Biochemist: The target is a DUF4304 domain-containing protein from Herbaspirillum: MSTFGQKRTFDSPNRGLKMPSLPTRSSQLIGDVITLGPAPLLKSLGFRKKGHHFFRASKDATCHVRFQSSQWNSPDRSSFTLNLWTYLPALAIANGEVIIVEPAKQIFAHCGTRIGHLLPQQEDYWWQISDPSEVPQIADEVRSAVEKYAIPYLEKAVTLQGISELSGYFPGVGCFPTRSKANALRLLGREQEAVAVEHALEVQKKAGASGLGR

The starting binder is a nanobody, numbered sequentially along its chain: QVQLQESGGGLVQPGGSLRLSCAASGDVYYSNKMGWYRQAPGHQRELVAVKYLFGSPTYTESVKGRFTISRDNARKMVYLQMNSLKPEDTAVYYCNAEKNRADDGPPERYDYWGQGTQVTVSS

In silico complex, binder last:
């Protein structure tokens, strides 16, 4: 018996019987997880959907939850994660962007993160489905993660004030793109704080760039 | 280095209780699932209980209502509370973690196992 990690590899998929255009097993399993677990929760909270993209619009912001399938999926193994973001017309204007009215087309975040970064470890997190019998348990896990982590993040990220405070609620997690905090502060009339955030971003960018001379 | 370390096993009379503990290293603690397996002499290793990072735990049928799996995030510990113990529960109990690949890439899972702790239920 060993305490070290043991890598599991996936097997080659079966070949040769592709006549009708059927959903891939991967696509179907992910859809089954969504339907069984997080979708009823999100709909009960007022979200609508298009495909695997859920959104809830309000006067000043739209919340987004989108399930992202791995590009590495195969018929035998499905992997996916959740992208979370808000779209605020006020930040679109501050950024010089054309306002996108239709929520399903608001694919660029004003304040967003992938769900794994909300955990204390702050690393990416992907669910894997390798057998249909796993679907009920994974659906329960995803629903629980949405309820405990995704919704509280989004509820904070729907206001300029909430965006400006976000790292206080999720230590080590900010908004991507990070400039959203500075823009939110500026729109709140807090110019000196916005300048301080912009300066800190420039210092951080220079520290990252200084590692090139290796 | 040891990434999973069990403790809390021992000898107990039928009807007694034990609490097993599993200390996990930081990155292993946030595995997609952690749980307990057991192996009696001459038997295959069997699942006892699983605690997922999210969602509800699951139990093998023979321990439902008697065993409870739980965790303490601050201490990065997973526990198995075993009540109403029976001679049939006599086995080596192993802590296990199953961690999915953390980034976008070919789907891969990693298994981690502790060294095991003996539980003996005997009158």
């Amino acid at each position: 018996m060993s305490t070290f990690g043991q890598k599991r590899t996936f097997d080659s998929p079966n070949r040769g019987l592709k006549m009708p255009s059927l959903p891939t097993r991967s696509s179907q399993l992910i859809g089954d997880v969504i339907t069984l677990g997080p979708a009823p929760l999100l709909k009960s909270l007022g979200f609508r959907k298009k495909g695997h993209h859920f959104f809830r619009a309000s006067k000043d912001a739209t919340c987004h939850v989108r399930f992202q399938s791995s590009q590495w999926n195969s018929p035998d193994r499905s992997s996916f994660t959740l992208n979370l973001w808000t779209y605020l017309p006020a930040l679109a204007i501050a950024n010089g962007e054309v306002i996108i009215v239709e929520p399903a087309k608001q694919i660029f975040a004003h304040c967003g993160t992938r769900i794994g970064h909300l955990l204390p470890q702050q690393e990416d997190y992907w669910w894997q489905i390798s057998d249909p019998s796993e679907v009920p348990q994974i659906a329960d896990e995803v629903r629980s993660a949405v309820e405990k982590y995704a919704i509280p993040y989004l509820e904070k990220a729907v206001t300029l004030q909430g965006i400006s405070e976000l790292s206080g609620y999720f230590p080590g997690v900010g908004c991507f793109p990070t400039r959203s905090k500075a823009n939110a502060l500026r729109l709140l009339g807090r110019e000196q704080e916005a300048v301080a955030v912009e300066h800190a971003l420039e210092v951080q960018k220079k520290a990252g760039a200084s590692g090139l001379g290796r | 280095q040891v990434q999973l370390q069990e403790s809390g096993g021992g000898l107990v009379q039928p009807g007694g209780s034990l609490r097993l503990s599993c200390a996990a290293s930081g990155d292993v603690y946030y595995s997609n699932k952690m749980g307990w397996y057991r192996q009696a002499p001459g038997h295959q290793r069997e699942l006892v209980a699983v605690k997922y990072l999210f969602g509800s735990p699951t139990y093998t049928e023979s321990v439902k209502g008697r065993f409870t799996i739980s965790r303490d995030n601050a201490r990065k510990m997973v526990y198995l509370q075993m009540n109403s113990l029976k001679p049939e529960d006599t086995a080596v109990y192993y802590c296990n973690a199953e961690k999915n690949r953390a980034d976008d890439g070919p789907p891969e899972r990693y298994d981690y196992w502790g060294q095991g702790t003996q539980v003996t239920v005997s009158s």

Where do they meet?

Structural biologist: Structures and outcomes alike are computed here, not measured. The binder's CDR1 sits by the target loop around Pro120, and CDR2 lies between that loop and the helix carrying Glu141. CDR3 reaches target Trp72, Gln128 and the N-terminal stretch. Each round starts from the best design so far, the parent.

Biochemist: Tell me plainly whether F54Y, E98K and R109P help or harm predicted binding.

Structural biologist: They harm it badly, leaving no reliable pose. The parent's Phe54 rests against target Leu119, Trp127 and Tyr149, while its Glu98 and Arg109 pair with target Arg8 and Glu134. An added hydroxyl, a reversed charge or a proline could each be responsible.

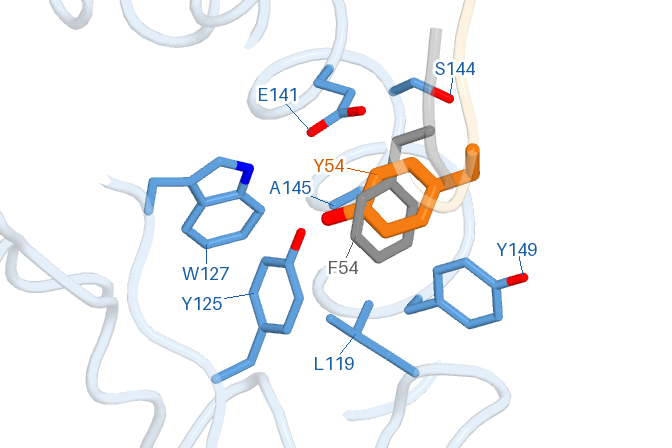
F54Y near target Leu119, Trp127 and Tyr149, with the old side chain gray, the new one orange and target residues blue. Dashes in these pictures mark polar contacts in a single prediction; the text goes by what most predictions agree on, which may be fewer bonds.

Biochemist: Would F54V with R109H be worth keeping?

Structural biologist: No, predicted binding declines sharply, and the placement is uncertain. Valine probably fills less of the hydrophobic patch than binder Phe54, and histidine lacks arginine's reach and dependable charge for target Glu134.

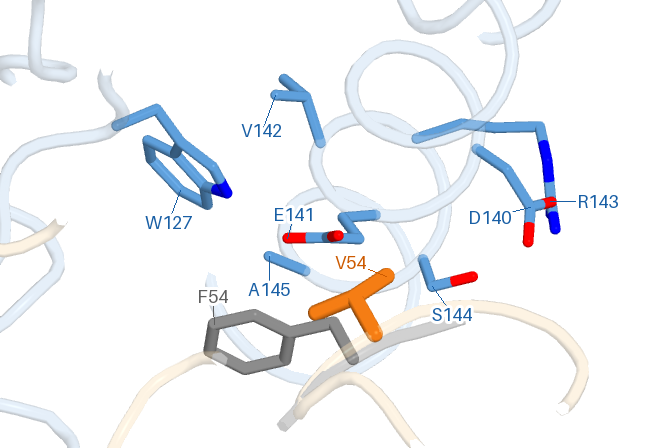
F54V beside target Trp127, Glu141 and Ala145.

Biochemist: Is modelled binding gained or reduced with Y30M, L53V and P106R?

Structural biologist: Greatly reduced. The original side chains lie against target Pro120, Tyr125 and Trp72 respectively. All three loops change at once, and without a trustworthy pose I can't assign blame.

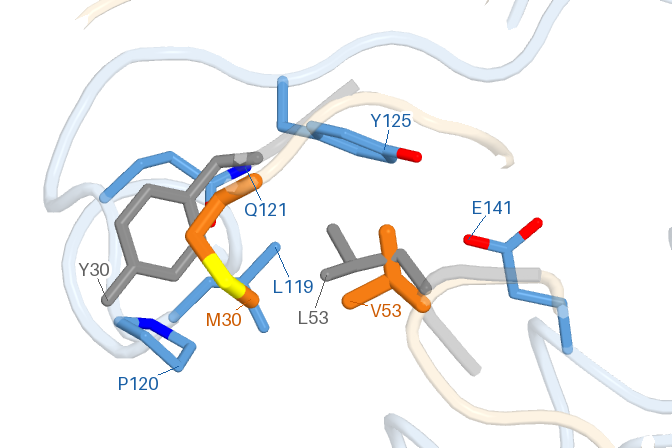
Y30M and L53V near target Pro120, Gln121 and Tyr125.

Biochemist: Do Y52N and Y112S make a better binder?

Structural biologist: No, a far worse one is predicted, with no settled pose. Binder Tyr52 covers target Gln137 and Glu141, and binder Tyr112 meets target Thr3 and Gly5. Small polar replacements plausibly sacrifice that packing.

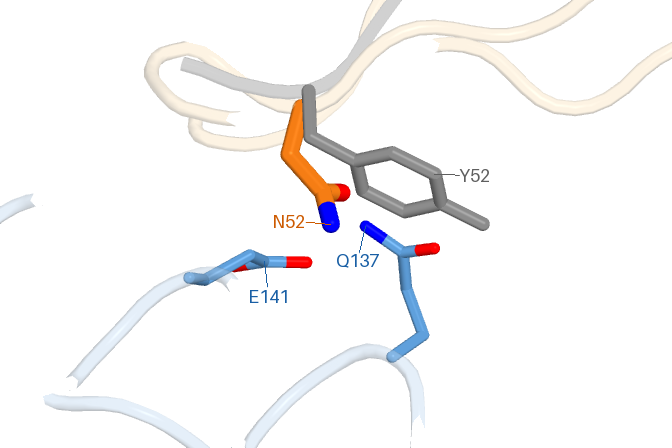
Y52N beside target Gln137 and Glu141.

Biochemist: What verdict would you give Y30S, A102L and R109Y?

Structural biologist: Very unfavourable; expected binding falls steeply. The new geometry is unclear, but serine offers target Pro120 less surface, leucine adds bulk where alanine only grazes the target loop, and tyrosine cannot form a salt bridge with target Glu134.

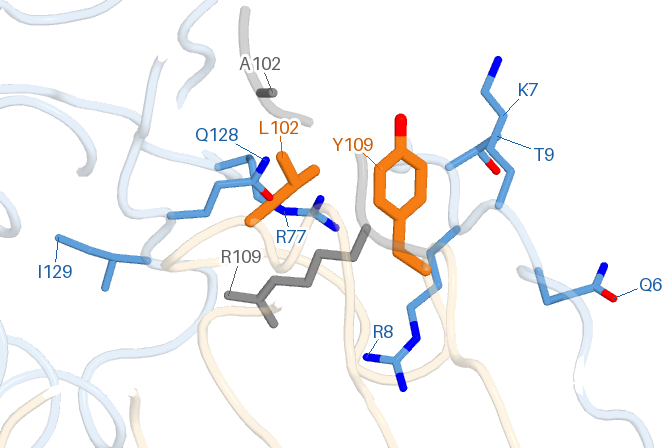
R109Y and A102L with target Arg8, Arg77 and Gln128.

Biochemist: Do Y30L and N32R help or harm?

Structural biologist: They help predicted binding, and this becomes the parent. In CDR1, Asn32 hydrogen-bonds to target Tyr125, whereas Arg32 forms a salt bridge with target Glu141. Binder Leu30 keeps contact with target Gln121 and trades Pro120 for Glu123. A long cation should suit that acidic helix, though either swap could carry the gain.

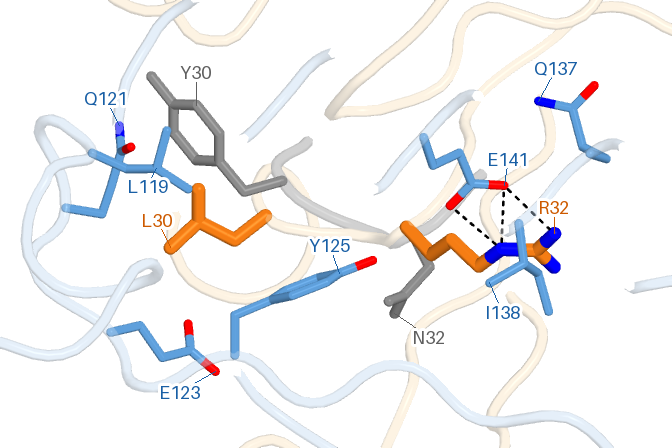
N32R and Y30L near target Gln121, Glu123 and Glu141.

Biochemist: Would L30I, Y52H and R109Q be worth adopting?

Structural biologist: No, computed binding drops heavily, and no dependable pose emerges. Glutamine removes the charge facing target Glu134, histidine shrinks the ring against the helix, and isoleucine's branching may fit less well beside target Gln121.

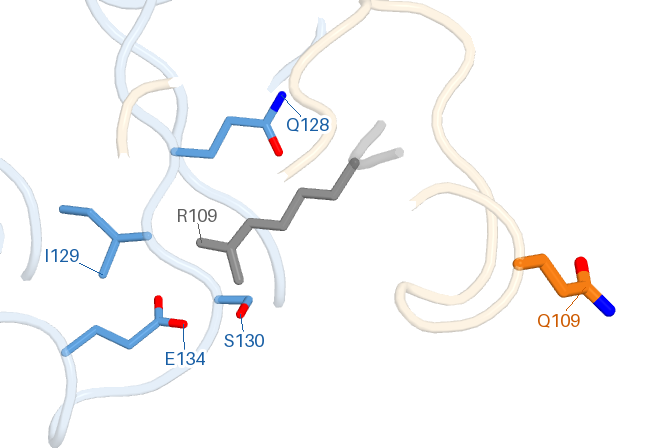
R109Q beside target Gln128, Ser130 and Glu134.

Biochemist: Is predicted binding gained or reduced with R32V, F54R and P106R?

Structural biologist: Much reduced, with the pose unresolved. Valine cannot keep the salt bridge to target Glu141, and binder Arg54 would bring charge into a hydrophobic patch. Either seems costly, so this says little about arginine beside target Trp72.

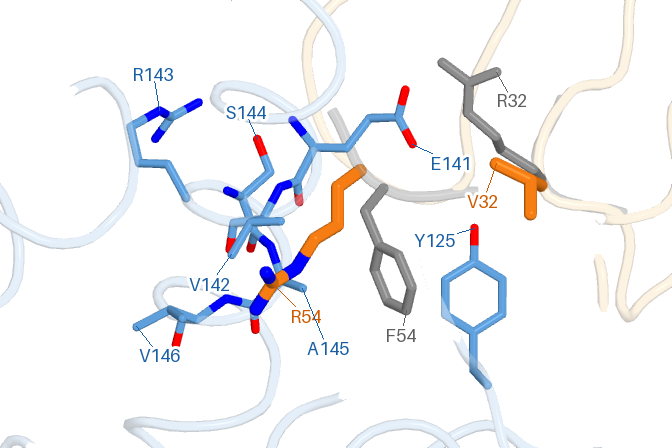
F54R and R32V near target Tyr125, Glu141 and Ala145.

Biochemist: Do S31P and A102N make a better binder?

Structural biologist: Yes, by prediction, and both carry forward. Binder residue 31 has no lasting target contact before or after, and Asn102 only brushes target Glu123, where alanine packed. Elsewhere, binder Tyr29, Leu30 and Ala74 gain contact with target Glu123, Leu119 and Pro120, while binder Pro107 loses its backbone hydrogen bond to target Arg77. Proline may help by shaping CDR1.

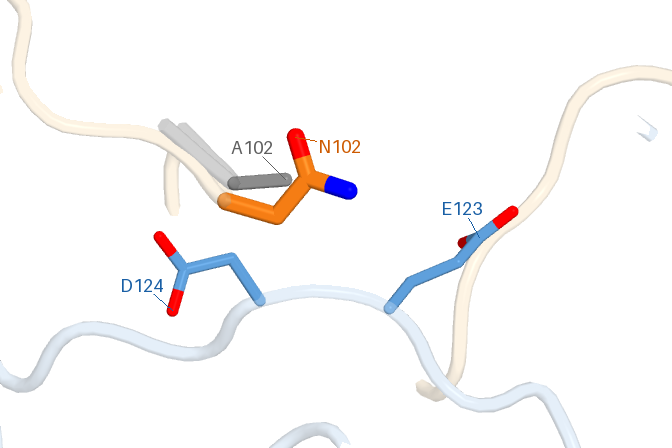
A102N beside target Glu123 and Asp124.

Biochemist: What is your verdict on F54L with D103I?

Structural biologist: Unfavourable; modelled binding goes far down. Binder Leu54 keeps most of phenylalanine's contacts but loses target Tyr125, and binder Ile103 gives up aspartate's faint touch on target Trp126. The pose shifts, and binder Leu53 leaves target Leu119 and Tyr125 for Pro120. An unpartnered hydrophobic side chain at 103 might contribute to the loss.

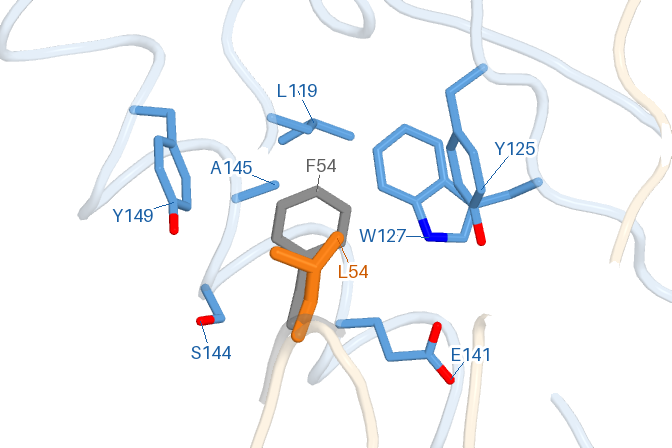
F54L among target Leu119, Tyr125, Trp127 and Tyr149.

Biochemist: Plainly, do Y29W and P106F help or harm?

Structural biologist: They harm predicted binding severely. Binder Trp29 merely skims target Glu123, where tyrosine packed. Binder Phe106 keeps target Trp72 and adds Arg77, while the hydrogen bond to target Ser70 passes from binder Asp104 to Gly105. The bulkier rings may disturb the loops despite the added packing.

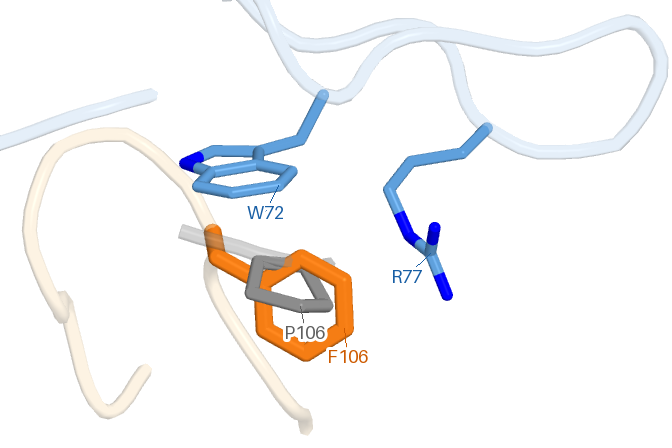
P106F beside target Trp72 and Arg77.

Biochemist: Would V28T, F54L and P106R be worth keeping?

Structural biologist: Yes, predicted binding improves, giving a new parent. Binder Thr28 lightly touches target Gln121, where valine had no steady partner. Binder Leu54 again loses target Tyr125, and binder Arg106 takes proline's place against target Trp72, whose ring can suit a cation. Binder Leu30 gains a backbone hydrogen bond to target Gln121. F54L and P106R both appear in earlier losses, so the accompanying swaps or the parent evidently matter.

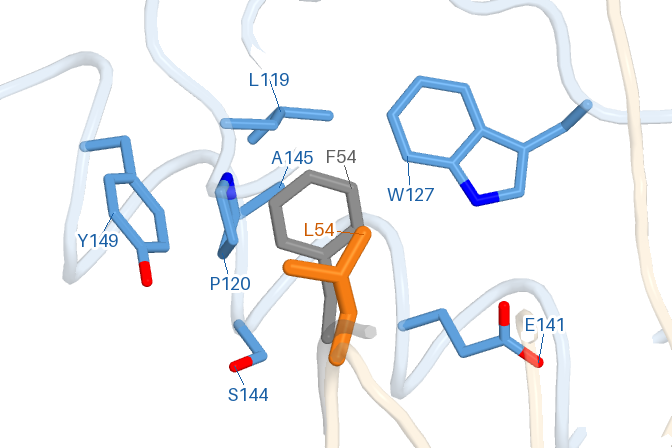
F54L among target Leu119, Trp127, Ala145 and Tyr149.

Biochemist: Is expected binding gained or reduced with Y29W, S56E and G105N?

Structural biologist: Sharply reduced. Binder Trp29 loses tyrosine's packing against target Gln121 and Glu123. The other swaps preserve their backbone hydrogen bonds, and binder Asn105 adds contact with target Trp126, but binder Leu54 loses target Trp127 and Ala145. The new glutamate might also be repelled by target Asp140.

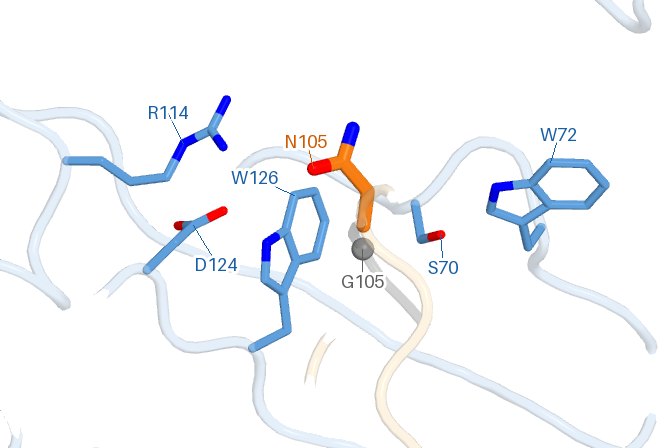
G105N near target Ser70, Trp72 and Trp126.

Biochemist: Do Y52H and R101P improve the binder?

Structural biologist: No, it is predicted to be much worse, with no convincing pose. Histidine may cover target Gln137 and Glu141 less well than tyrosine. Binder Arg101 has no regular target partner, but proline could distort CDR3.

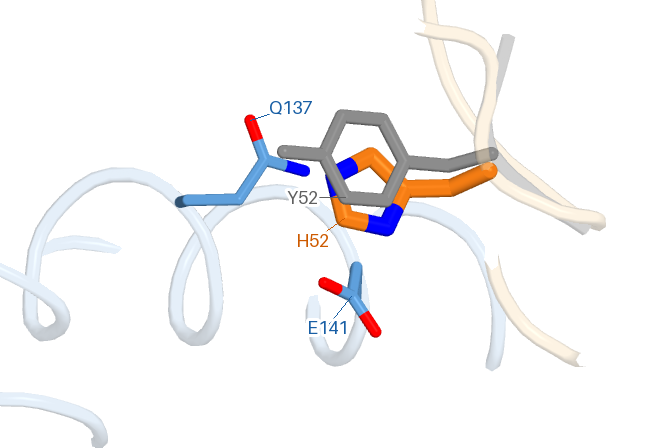
Y52H beside target Gln137 and Glu141.

Biochemist: How would you judge L30F, N100I and R109S?

Structural biologist: Strongly unfavourable for computed binding. Binder Phe30 keeps the packing but loses the backbone hydrogen bond to target Gln121. Isoleucine forfeits asparagine's hydrogen bonds to target Tyr125 and Trp126. Binder Ser109 meets target Arg8 instead of Gln128 and Glu134. Together, those lost polar links probably explain the drop.

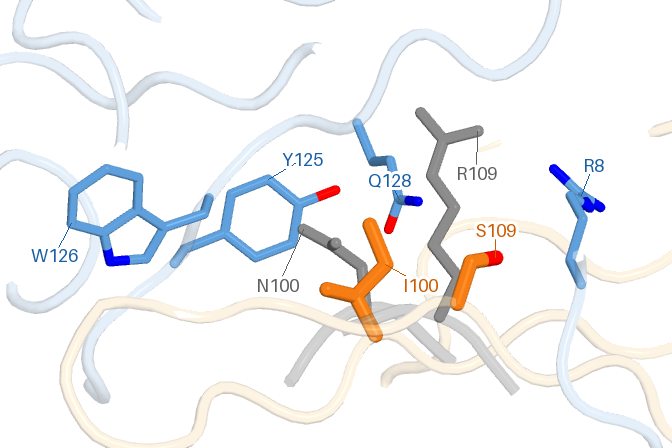
R109S and N100I with target Arg8, Tyr125, Trp126 and Gln128.

Biochemist: Do E98G and D103S help or harm?

Structural biologist: They harm predicted binding, though less drastically. Neither position steadily contacts the target before or after, so the effect is probably indirect. Binder Tyr29 gains a hydrogen bond to target Glu123, but binder Leu30 and Asn100 lose theirs to target Gln121 and Trp126. Glycine may loosen the base of CDR3.

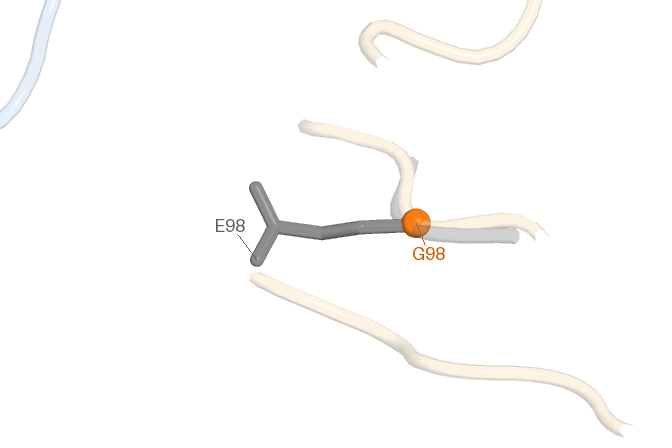
E98G in the binder, with no target residue close enough to be drawn.

Biochemist: Would G55P with S56R be worth adopting?

Structural biologist: No, modelled binding declines steeply, and the binder cannot be placed reliably. In the parent, these CDR2 residues hydrogen-bond through their backbones to target Ser144 and Asp140. Proline restricts the backbone and lacks an amide hydrogen, which may outweigh any attraction between arginine and the acidic helix.

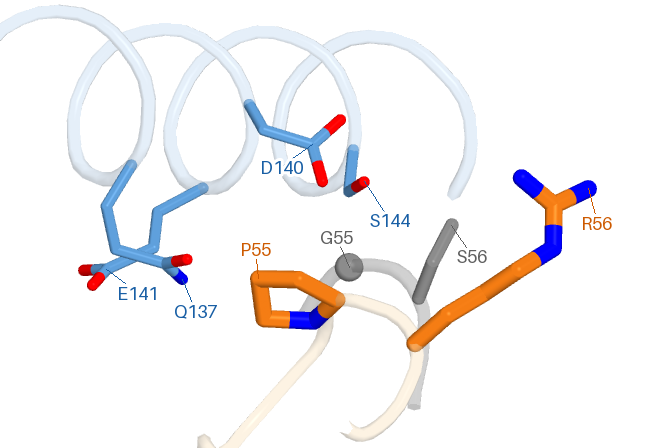
G55P and S56R near target Asp140, Glu141 and Ser144.

Biochemist: Which design comes out best?

Structural biologist: The one from round twelve, carrying V28T, Y30L, S31P, N32R, F54L, A102N and P106R. It is predicted to bind far better than the start, with a confidently modelled interface.

Its sequence is: QVQLQESGGGLVQPGGSLRLSCAASGDTYLPRKMGWYRQAPGHQRELVAVKYLLGSPTYTESVKGRFTISRDNARKMVYLQMNSLKPEDTAVYYCNAEKNRNDDGRPERYDYWGQGTQVTVSS

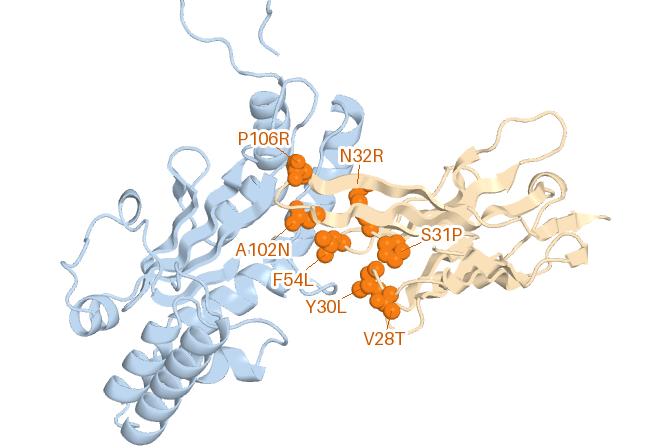
The final complex, with the target pale blue, the binder pale orange and side chains that differ from the start as orange spheres.

Biochemist: What does this target want from a binder?

Structural biologist: The predictions favour a hydrophobic side chain at binder position 54, leucine or phenylalanine, against target Leu119, Trp127, Ala145 and Tyr149, with binder Tyr52 lying along the helix. They favour arginines at binder positions 32 and 109, paired with target Glu141 and Glu134. Binder Tyr29 and Leu30 cover the target's Gln121 loop, binder Asn100 hydrogen-bonds to target Tyr125 and the Trp126 backbone, and binder Arg106 and Pro107 rest against target Trp72 and Trp126.

They disfavour designs that replace binder Tyr52, Asn100 or Arg109, enlarge Tyr29 to tryptophan, or put charge at 54 or proline at 55, where the backbone meets the helix. Every round combines swaps, so each preference for a single position remains an inference.